# Mutating a minibinder against a WXG100 family protein

The target is a WXG100 family type VII secretion target protein from Bacillota.

Target sequence: MNGHVMMNSSMLKKEIMEMRQQMMKVKDSLKWMEERSAMLQEHWEGEAGTTWVNTFMEWLRMDTEHVTAMQEILDRAEQMGILLAAVEQNNIMRAQEV

Starting minibinder: HVLTLEEQKKLLDKYLRIARISAKAAQKKSARYEEILKLMEGIAESGDEEEVAEMKKEIKKLLNEVKEVLKKEKELVEAVMAEP

A model of the two together, with the target as the first chain:
Amino acid sequence: MNGHVMMNSSMLKKEIMEMRQQMMKVKDSLKWMEERSAMLQEHWEGEAGTTWVNTFMEWLRMDTEHVTAMQEILDRAEQMGILLAAVEQNNIMRAQEV
Amino acid sequence: HVLTLEEQKKLLDKYLRIARISAKAAQKKSARYEEILKLMEGIAESGDEEEVAEMKKEIKKLLNEVKEVLKKEKELVEAVMAEP
């Protein structure tokens, strides 16, 4: 019967907020590492160093895009949760009006 | 087909589980990337070829760990998506 937990708006909001904070922290870290890598590339003379740093920055950029996509999924989940909670609240109000 | 209220709740559950899987994977990869960046900075500052060789070896190990995190994430997400 833990289905009530899935429909509990307060618990859903908290879970979404926690995941959003986790994703924001990771995304900020990935961006900071990309900035540091770009500065390293400017100071690292030689073609071998440039190639290694370019490869690493590509990985950082790809993971930043993955986190952004997951933030979009989380946004959609939040929208769905709001709509489902509104439907549930309306059903409760109608039952009380009878 | 139009989704029922119960089907929408199941879809919401899938979204949240996928988001949680990916958040955990992103944290694991981010930790490895931070170690790799520190090693690359060390390589750029080192004048010792033996130290550079060891740091490059460690970078390769960390990249393999990232690849394993990606593989596991893909497997977990696909399993969630395959549920009815």

All structures and binding effects described here are computed estimates, and none has been tested by experiment.

1. Is a binder with lysine in place of Ala44 predicted to bind less well than the incumbent, the best design so far and for now the starting one? No, about as well. On the binder's first helix, alanine rests against the target's Trp44, whereas the longer lysine lies against the target's Leu40 and His43. The binder's second helix also gains contacts with the target's Trp52 and His66. The rearrangement brings no net benefit, and alanine stays.

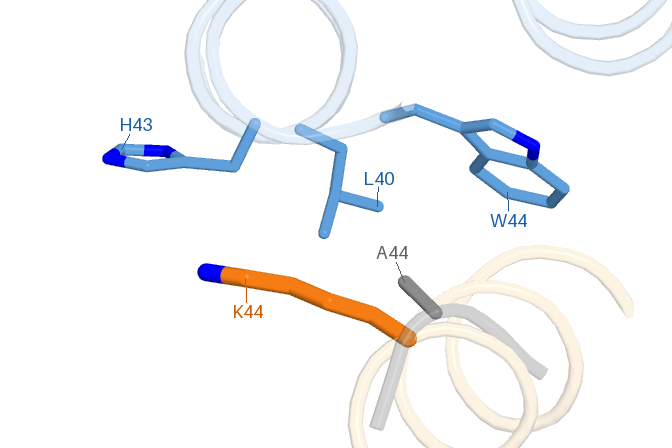
Lysine in place of binder Ala44, with the old side chain gray, the new one orange, and the target's Leu40, His43 and Trp44 blue. Throughout, dashed lines are the polar contacts of just the one model drawn; the text counts only contacts that most of the models share.

2. Is complex formation predicted to be favoured or disfavoured by glutamate in place of Asp13? Neither. Aspartate, on the first helix, has no lasting contact with the target. Glutamate carries the same charge one carbon farther out and reaches the target's Met7. Elsewhere, binder Leu12 gains the target's Leu12, while binder Ala23 loses the target's Met23. These changes may offset one another, and the incumbent stands.

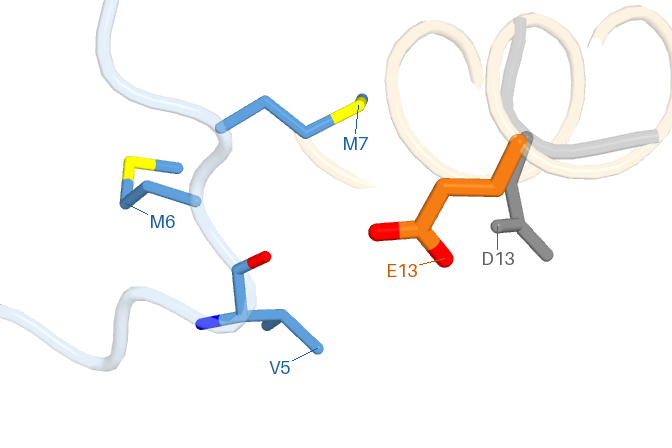
Glutamate in place of binder Asp13, shown with the target's Val5, Met6 and Met7.

3. In which direction does leucine in place of Ile59 push predicted binding? Nowhere; it stays put. Both isomers pack from the second helix against the target's Trp52, whose broad ring seems to accept either branching pattern. Small shifts along the first helix, including a new contact between binder Met40 and that same tryptophan, make no overall difference. Isoleucine is retained.

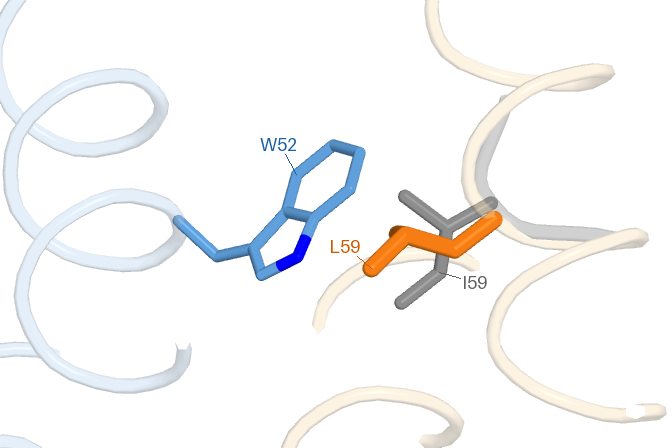
Leucine in place of binder Ile59, beside the target's Trp52.

4. Would a variant with glutamine in place of Leu11 be expected to outcompete the incumbent for the target? Plausibly not; they look evenly matched. Leucine, early in the first helix, lies against the target's Met80, and polar glutamine gives up that contact. The loss may be cheap because binder Leu12 and Tyr15 also cover this methionine. Binder Leu5 meanwhile picks up the target's Glu88. The mutation is not kept.

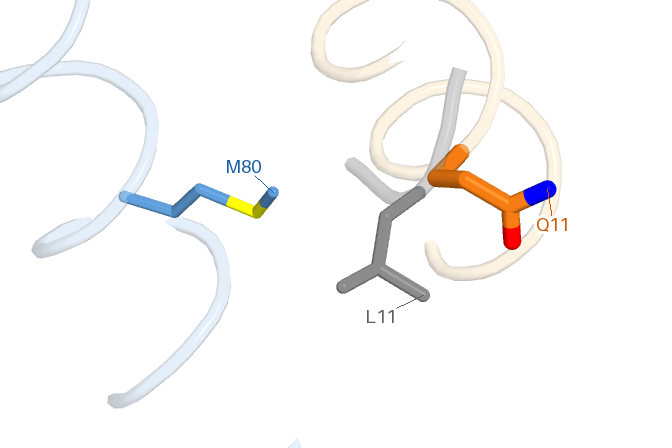
Glutamine in place of binder Leu11, near the target's Met80.

5. Would methionine in place of Leu5 leave the binder with weaker predicted binding than the incumbent? No, about the same. Near the binder's amino terminus, leucine touches the target's Val87, while flexible methionine spreads across the target's Leu84, Val87 and Glu88. Binder Leu16, however, slips off the target's Ile16. Broader coverage at this end of the interface yields no advantage, so leucine remains.

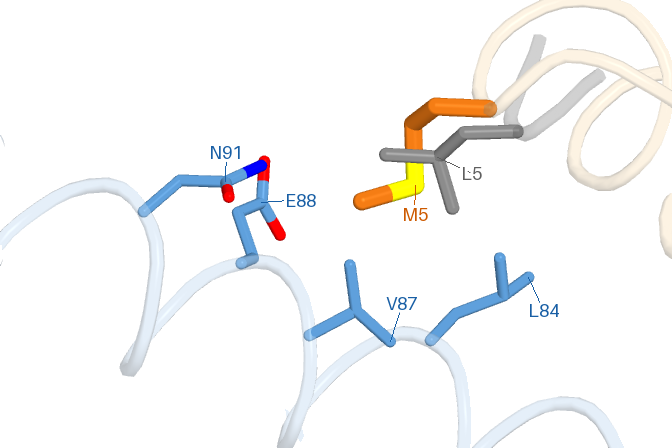
Methionine in place of binder Leu5, with the target's Leu84, Val87, Glu88 and Asn91.

6. Does the model favour or disfavour the complex with valine in place of Leu12? It disfavours it. Leucine projects from the first helix into a nonpolar patch formed by the target's Ala77, Met80 and Leu84. Valine, a carbon shorter, still meets Met80 and Leu84 but no longer reaches Ala77. It probably leaves the patch underfilled, and its branching next to the backbone also suits a helix less well. A new contact between binder Tyr15 and the target's Arg76 does not make up the difference, and the incumbent keeps its leucine.

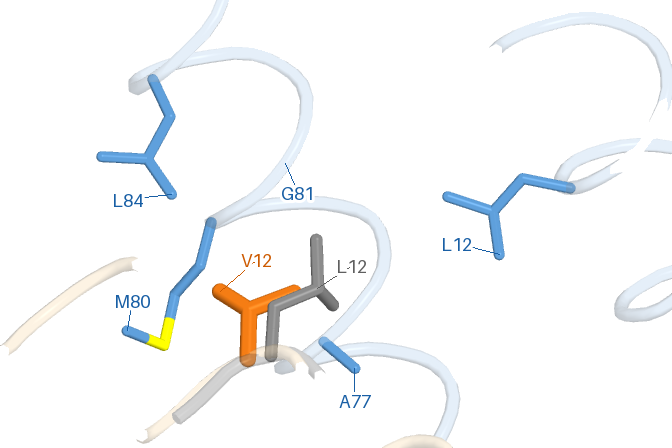
Valine in place of binder Leu12, among the target's Leu12, Ala77, Met80, Gly81 and Leu84.

7. Which way does glutamine in place of Leu63 move computed binding? Upward. In the incumbent, this leucine on the second helix has no stable partner on the target. Glutamine packs against the target's Trp59, which binder Tyr33, Val66 and Lys67 also touch. Its methylene groups and flat amide can lie along an aromatic ring while the polar tip remains available to water, which may explain the gain. This variant becomes the incumbent.

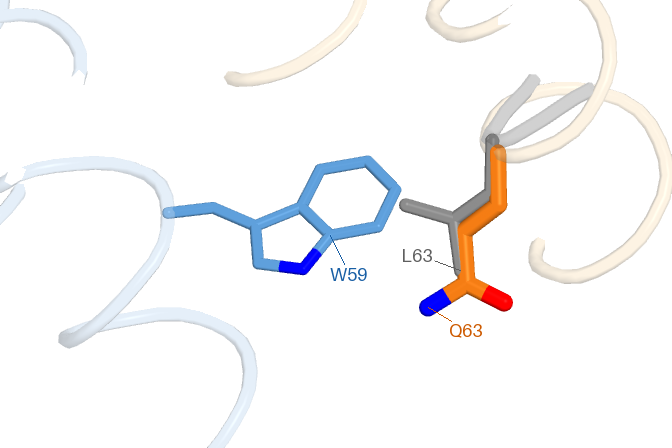
Glutamine in place of binder Leu63, beside the target's Trp59.

8. Would a variant with asparagine in place of Ser30 outcompete the incumbent, going by the predictions? Yes, plausibly it would. Serine, midway along the first helix, only grazes the target's Val26, Ser29 and Met33. Asparagine reaches far enough to hydrogen-bond to the backbone of the target's Val26, and it packs against the target's Leu30 and Met33. That pairing of a directed bond with a closer fit likely outweighs the contacts lost elsewhere, between binder Ala19 and target Met19 and between binder Met40 and target Val53. Asn30 joins Gln63 in the new incumbent.

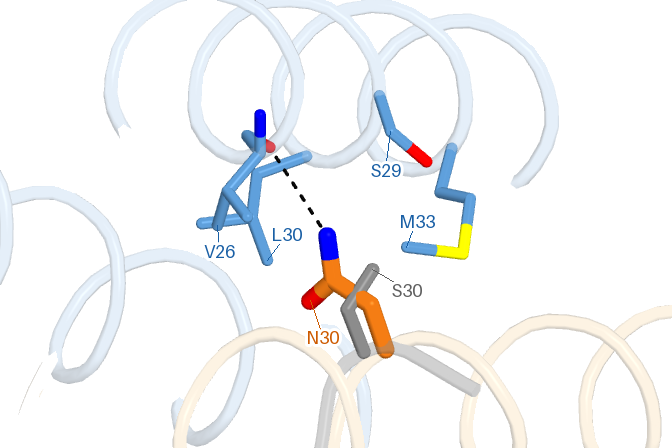
Asparagine in place of binder Ser30, with the target's Val26, Ser29, Leu30 and Met33.

9. Is a variant with leucine in place of Met40 expected to bind less well than the incumbent? No, about equally well. Late in the first helix, methionine sits among the target's Leu40, Trp44, Trp52 and Phe56. Leucine keeps the aromatic partners but lets go of the target's Leu40, while binder Lys60 gains a contact with Trp52. The cluster appears content with either hydrophobic side chain, and methionine stays.

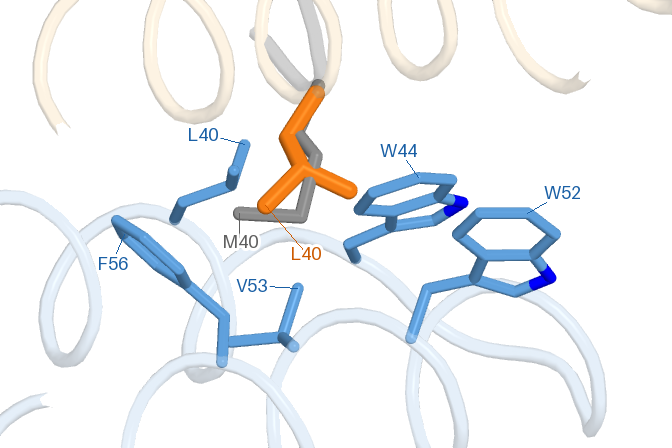
Leucine in place of binder Met40, among the target's Leu40, Trp44, Trp52, Val53 and Phe56.

10. Is the modelled complex favoured or disfavoured by leucine in place of Ala23? Favoured. From the middle of the first helix, alanine reaches only the target's Met23. Leucine keeps that contact and extends to the target's Met19 and Gln22. The likely benefit is that a longer carbon chain covers surface that a methyl group leaves open, even though binder Ala26 draws away from the target's Val26. The incumbent now carries Leu23, Asn30 and Gln63.

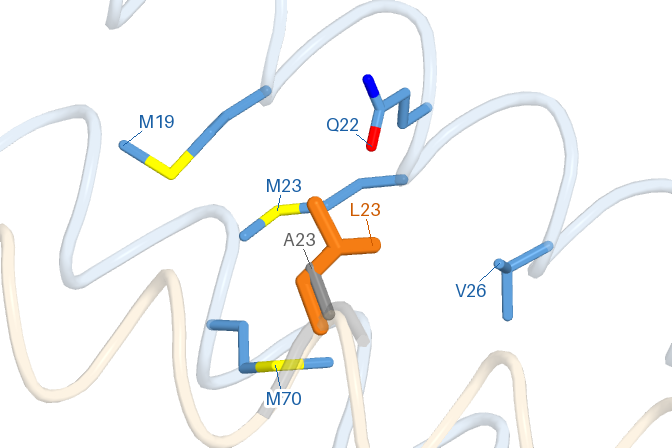
Leucine in place of binder Ala23, with the target's Met19, Gln22, Met23, Val26 and Met70.

11. In which direction is leucine in place of Lys38 predicted to push binding? In neither. This first-helix lysine makes no persistent contact with the target, and leucine merely brushes the target's Arg36. The position seems too far outside the interface for a hydrophobic side chain to bury much surface. Lysine is retained.

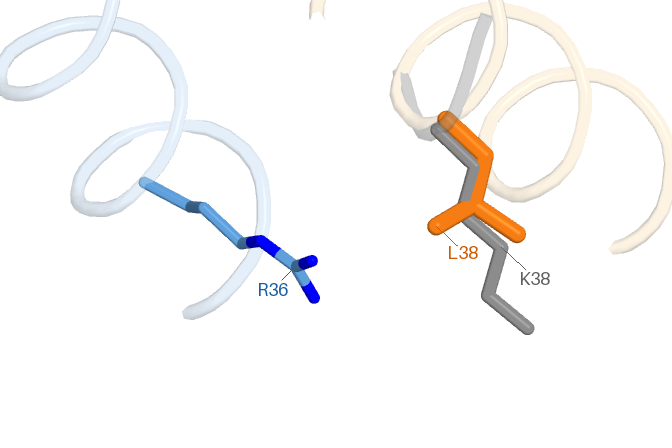
Leucine in place of binder Lys38, near the target's Arg36.

12. Would glutamine in place of Tyr15 be expected to give a binder that outcompetes the incumbent? Plausibly not; the two look level. The tyrosine ring, on the first helix, covers the target's Ile73, Ala77 and Met80, whereas glutamine makes only a glancing contact with Ile73. Losing this much nonpolar packing would ordinarily be costly, and the contacts do not explain why it is tolerated. Tyrosine stays.

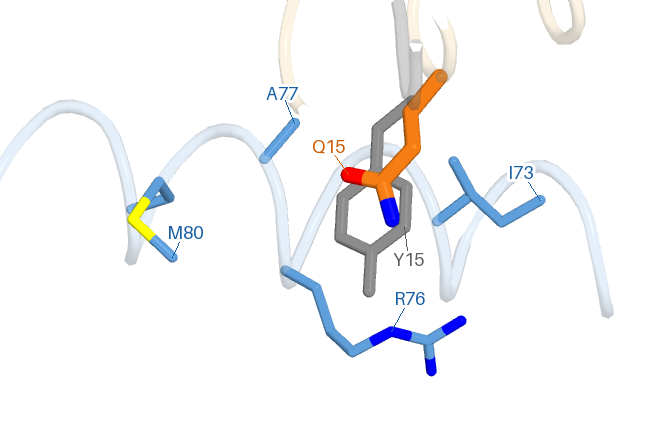
Glutamine in place of binder Tyr15, with the target's Ile73, Arg76, Ala77 and Met80.

13. Does alanine in place of Lys9 make for a weaker binder than the incumbent in the predictions? No, a comparable one. Near the start of the first helix, lysine lays its chain on the target's Leu84 and forms a salt bridge with the target's Glu88. Alanine loses the bridge and scarcely reaches Leu84. A charge pair at the edge of an interface competes with water, which may be why this one counts for little. The incumbent is unchanged.

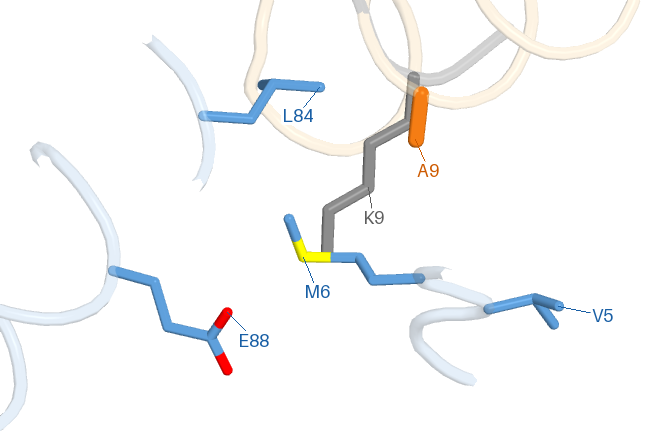
Alanine in place of binder Lys9, with the target's Val5, Met6, Leu84 and Glu88.

14. With Leu23, Asn30 and Gln63 now present, is complex formation predicted to be favoured or disfavoured by methionine in place of Leu5? Neither; it is essentially unaffected. In this incumbent, leucine rests on the target's Leu84, and methionine adds the target's Val87 and Glu88. As in step 5, the wider footprint brings no gain, suggesting that the earlier result was not peculiar to the starting design. Leucine stays again.

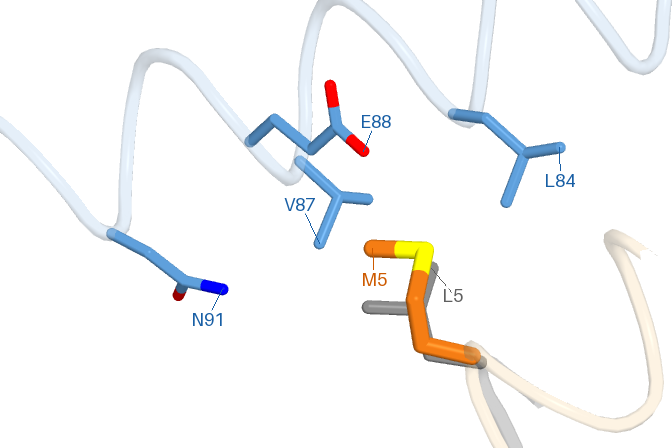
Methionine in place of binder Leu5, alongside the target's Leu84, Val87, Glu88 and Asn91.

15. Where does phenylalanine in place of Ala26 take modelled binding? Nowhere; it holds level. Alanine, in the middle of the first helix, makes only faint contact with the target's Val26, Val67 and Met70. The phenyl ring packs against the target's Met23, Val26, Asp63, His66 and Val67. There is evidently room for it, but the contacts alone do not explain the lack of gain. Possibly the cost of screening polar Asp63 and His66 from water cancels the added packing. Alanine is kept.

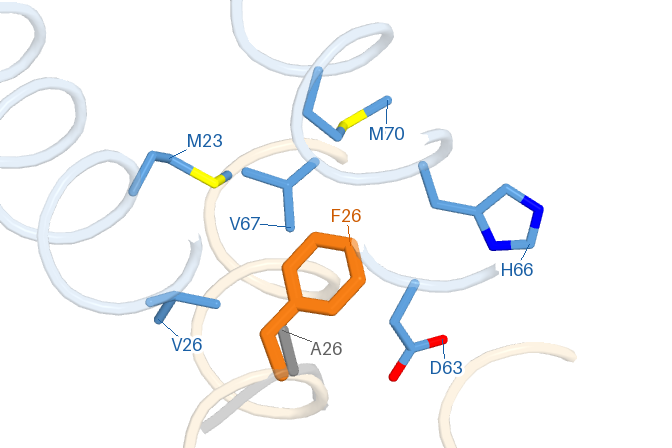
Phenylalanine in place of binder Ala26, among the target's Met23, Val26, Asp63, His66, Val67 and Met70.

16. Is a variant with leucine in place of Ile36 predicted to beat the incumbent in competition for the target? Plausibly not; they appear evenly matched. Either residue packs from the first helix onto the target's Phe56, so this ring, like Trp52 in step 3, seems indifferent to the branching. Binder Glu34 gains a salt bridge with the target's Arg36, while binder Met40 loses the target's Leu40. Isoleucine remains.

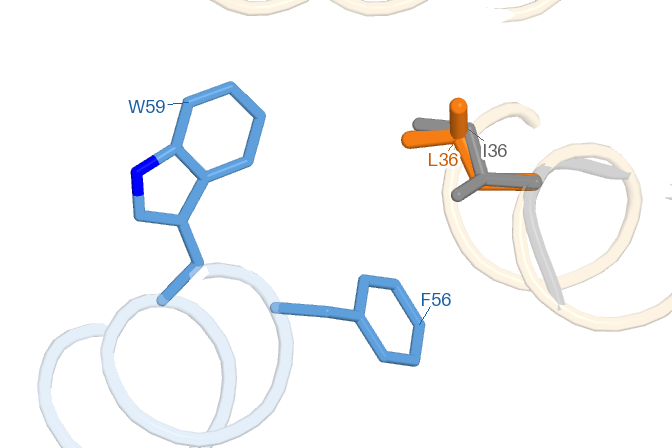
Leucine in place of binder Ile36, with the target's Phe56 and Trp59.

17. Would phenylalanine in place of Leu5 lower predicted binding relative to the incumbent? No, it is about the same. Like methionine, the ring extends this residue's contact from the target's Leu84 to Val87 and Glu88, but binder Lys9 loses its salt bridge with that glutamate. Neither replacement tried here helps, which suggests that extra packing at the tip of the helix is worth little. Leucine is retained.

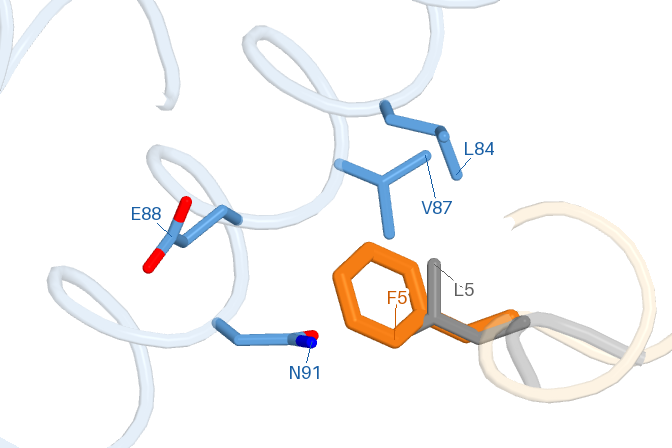
Phenylalanine in place of binder Leu5, with the target's Leu84, Val87, Glu88 and Asn91.

18. Is the predicted complex favoured or disfavoured by lysine in place of Leu23? Neither. Lysine still packs against the target's Met19 and Gln22 but loses the target's Met23, and the binder shifts its position. Binder Ile18 gains the target's Ile73, for example, while binder Leu16 and Ala19 lose the target's Ile16 and Leu74. Since lysine matches leucine, the gain in step 10 may owe more to reaching Met19 and Gln22 than to being wholly nonpolar, although the shift makes this uncertain. Leucine stays.

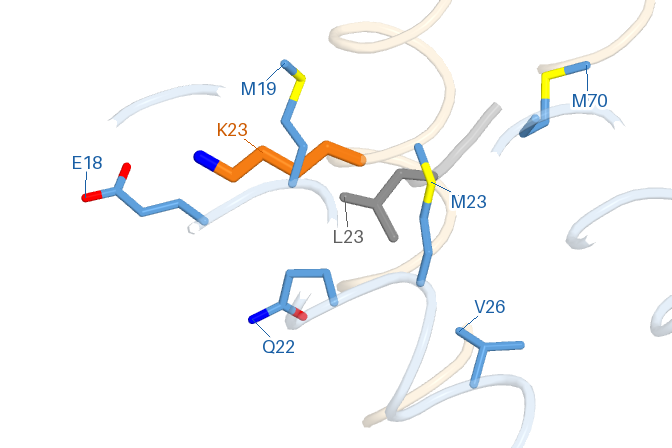
Lysine in place of binder Leu23, with the target's Glu18, Met19, Gln22, Met23, Val26 and Met70.

The best design overall is the incumbent from step 10, with leucine in place of Ala23, asparagine in place of Ser30 and glutamine in place of Leu63. It is predicted to bind far better than the starting design.

Final sequence: HVLTLEEQKKLLDKYLRIARISLKAAQKKNARYEEILKLMEGIAESGDEEEVAEMKKEIKKLQNEVKEVLKKEKELVEAVMAEP

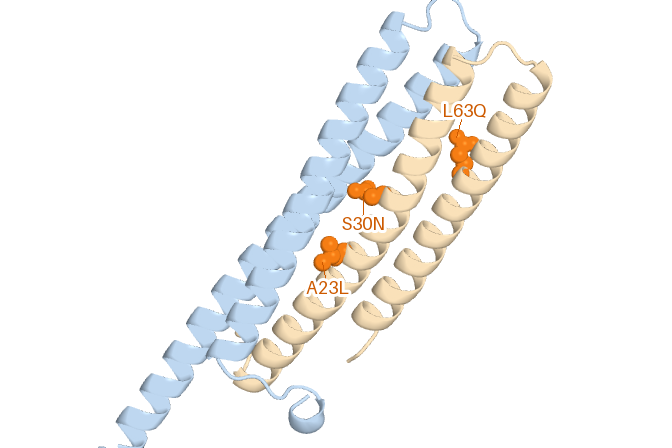
The whole final complex, with the target pale blue, the binder pale orange, and the side chains that differ from the start as orange spheres.

The predictions favour a long first helix laid along the target's nonpolar surface, with the second helix covering the target's Trp52 and Trp59. Binder position 12 is best served by leucine, which reaches the target's Ala77. Position 23 wants a chain long enough to meet the target's Met19 and Gln22, with leucine and lysine performing alike. Position 30 prefers asparagine, which can bond to the backbone of the target's Val26, and position 63 prefers glutamine against the target's Trp59.

Hydrophobic residues at binder positions 36, 40 and 59 meet the target's aromatic cluster, and each tolerates leucine. Binder Tyr33 packs broadly in the centre and hydrogen-bonds to the target's Asp63, while binder Arg20, Lys29 and Glu41 pair with the target's Glu15, Asp63 and Arg36, respectively. These binder residues were never mutated, so their importance is inferred from the models alone.

The predictions argue against shortening binder Leu12 to valine, and they offer no reward for extra bulk at positions 5, 26 and 44 or for leucine at position 38. More contact does not by itself improve modelled binding: the gains come where a side chain that falls short of the target gives way to one whose reach and chemistry suit the surface opposite.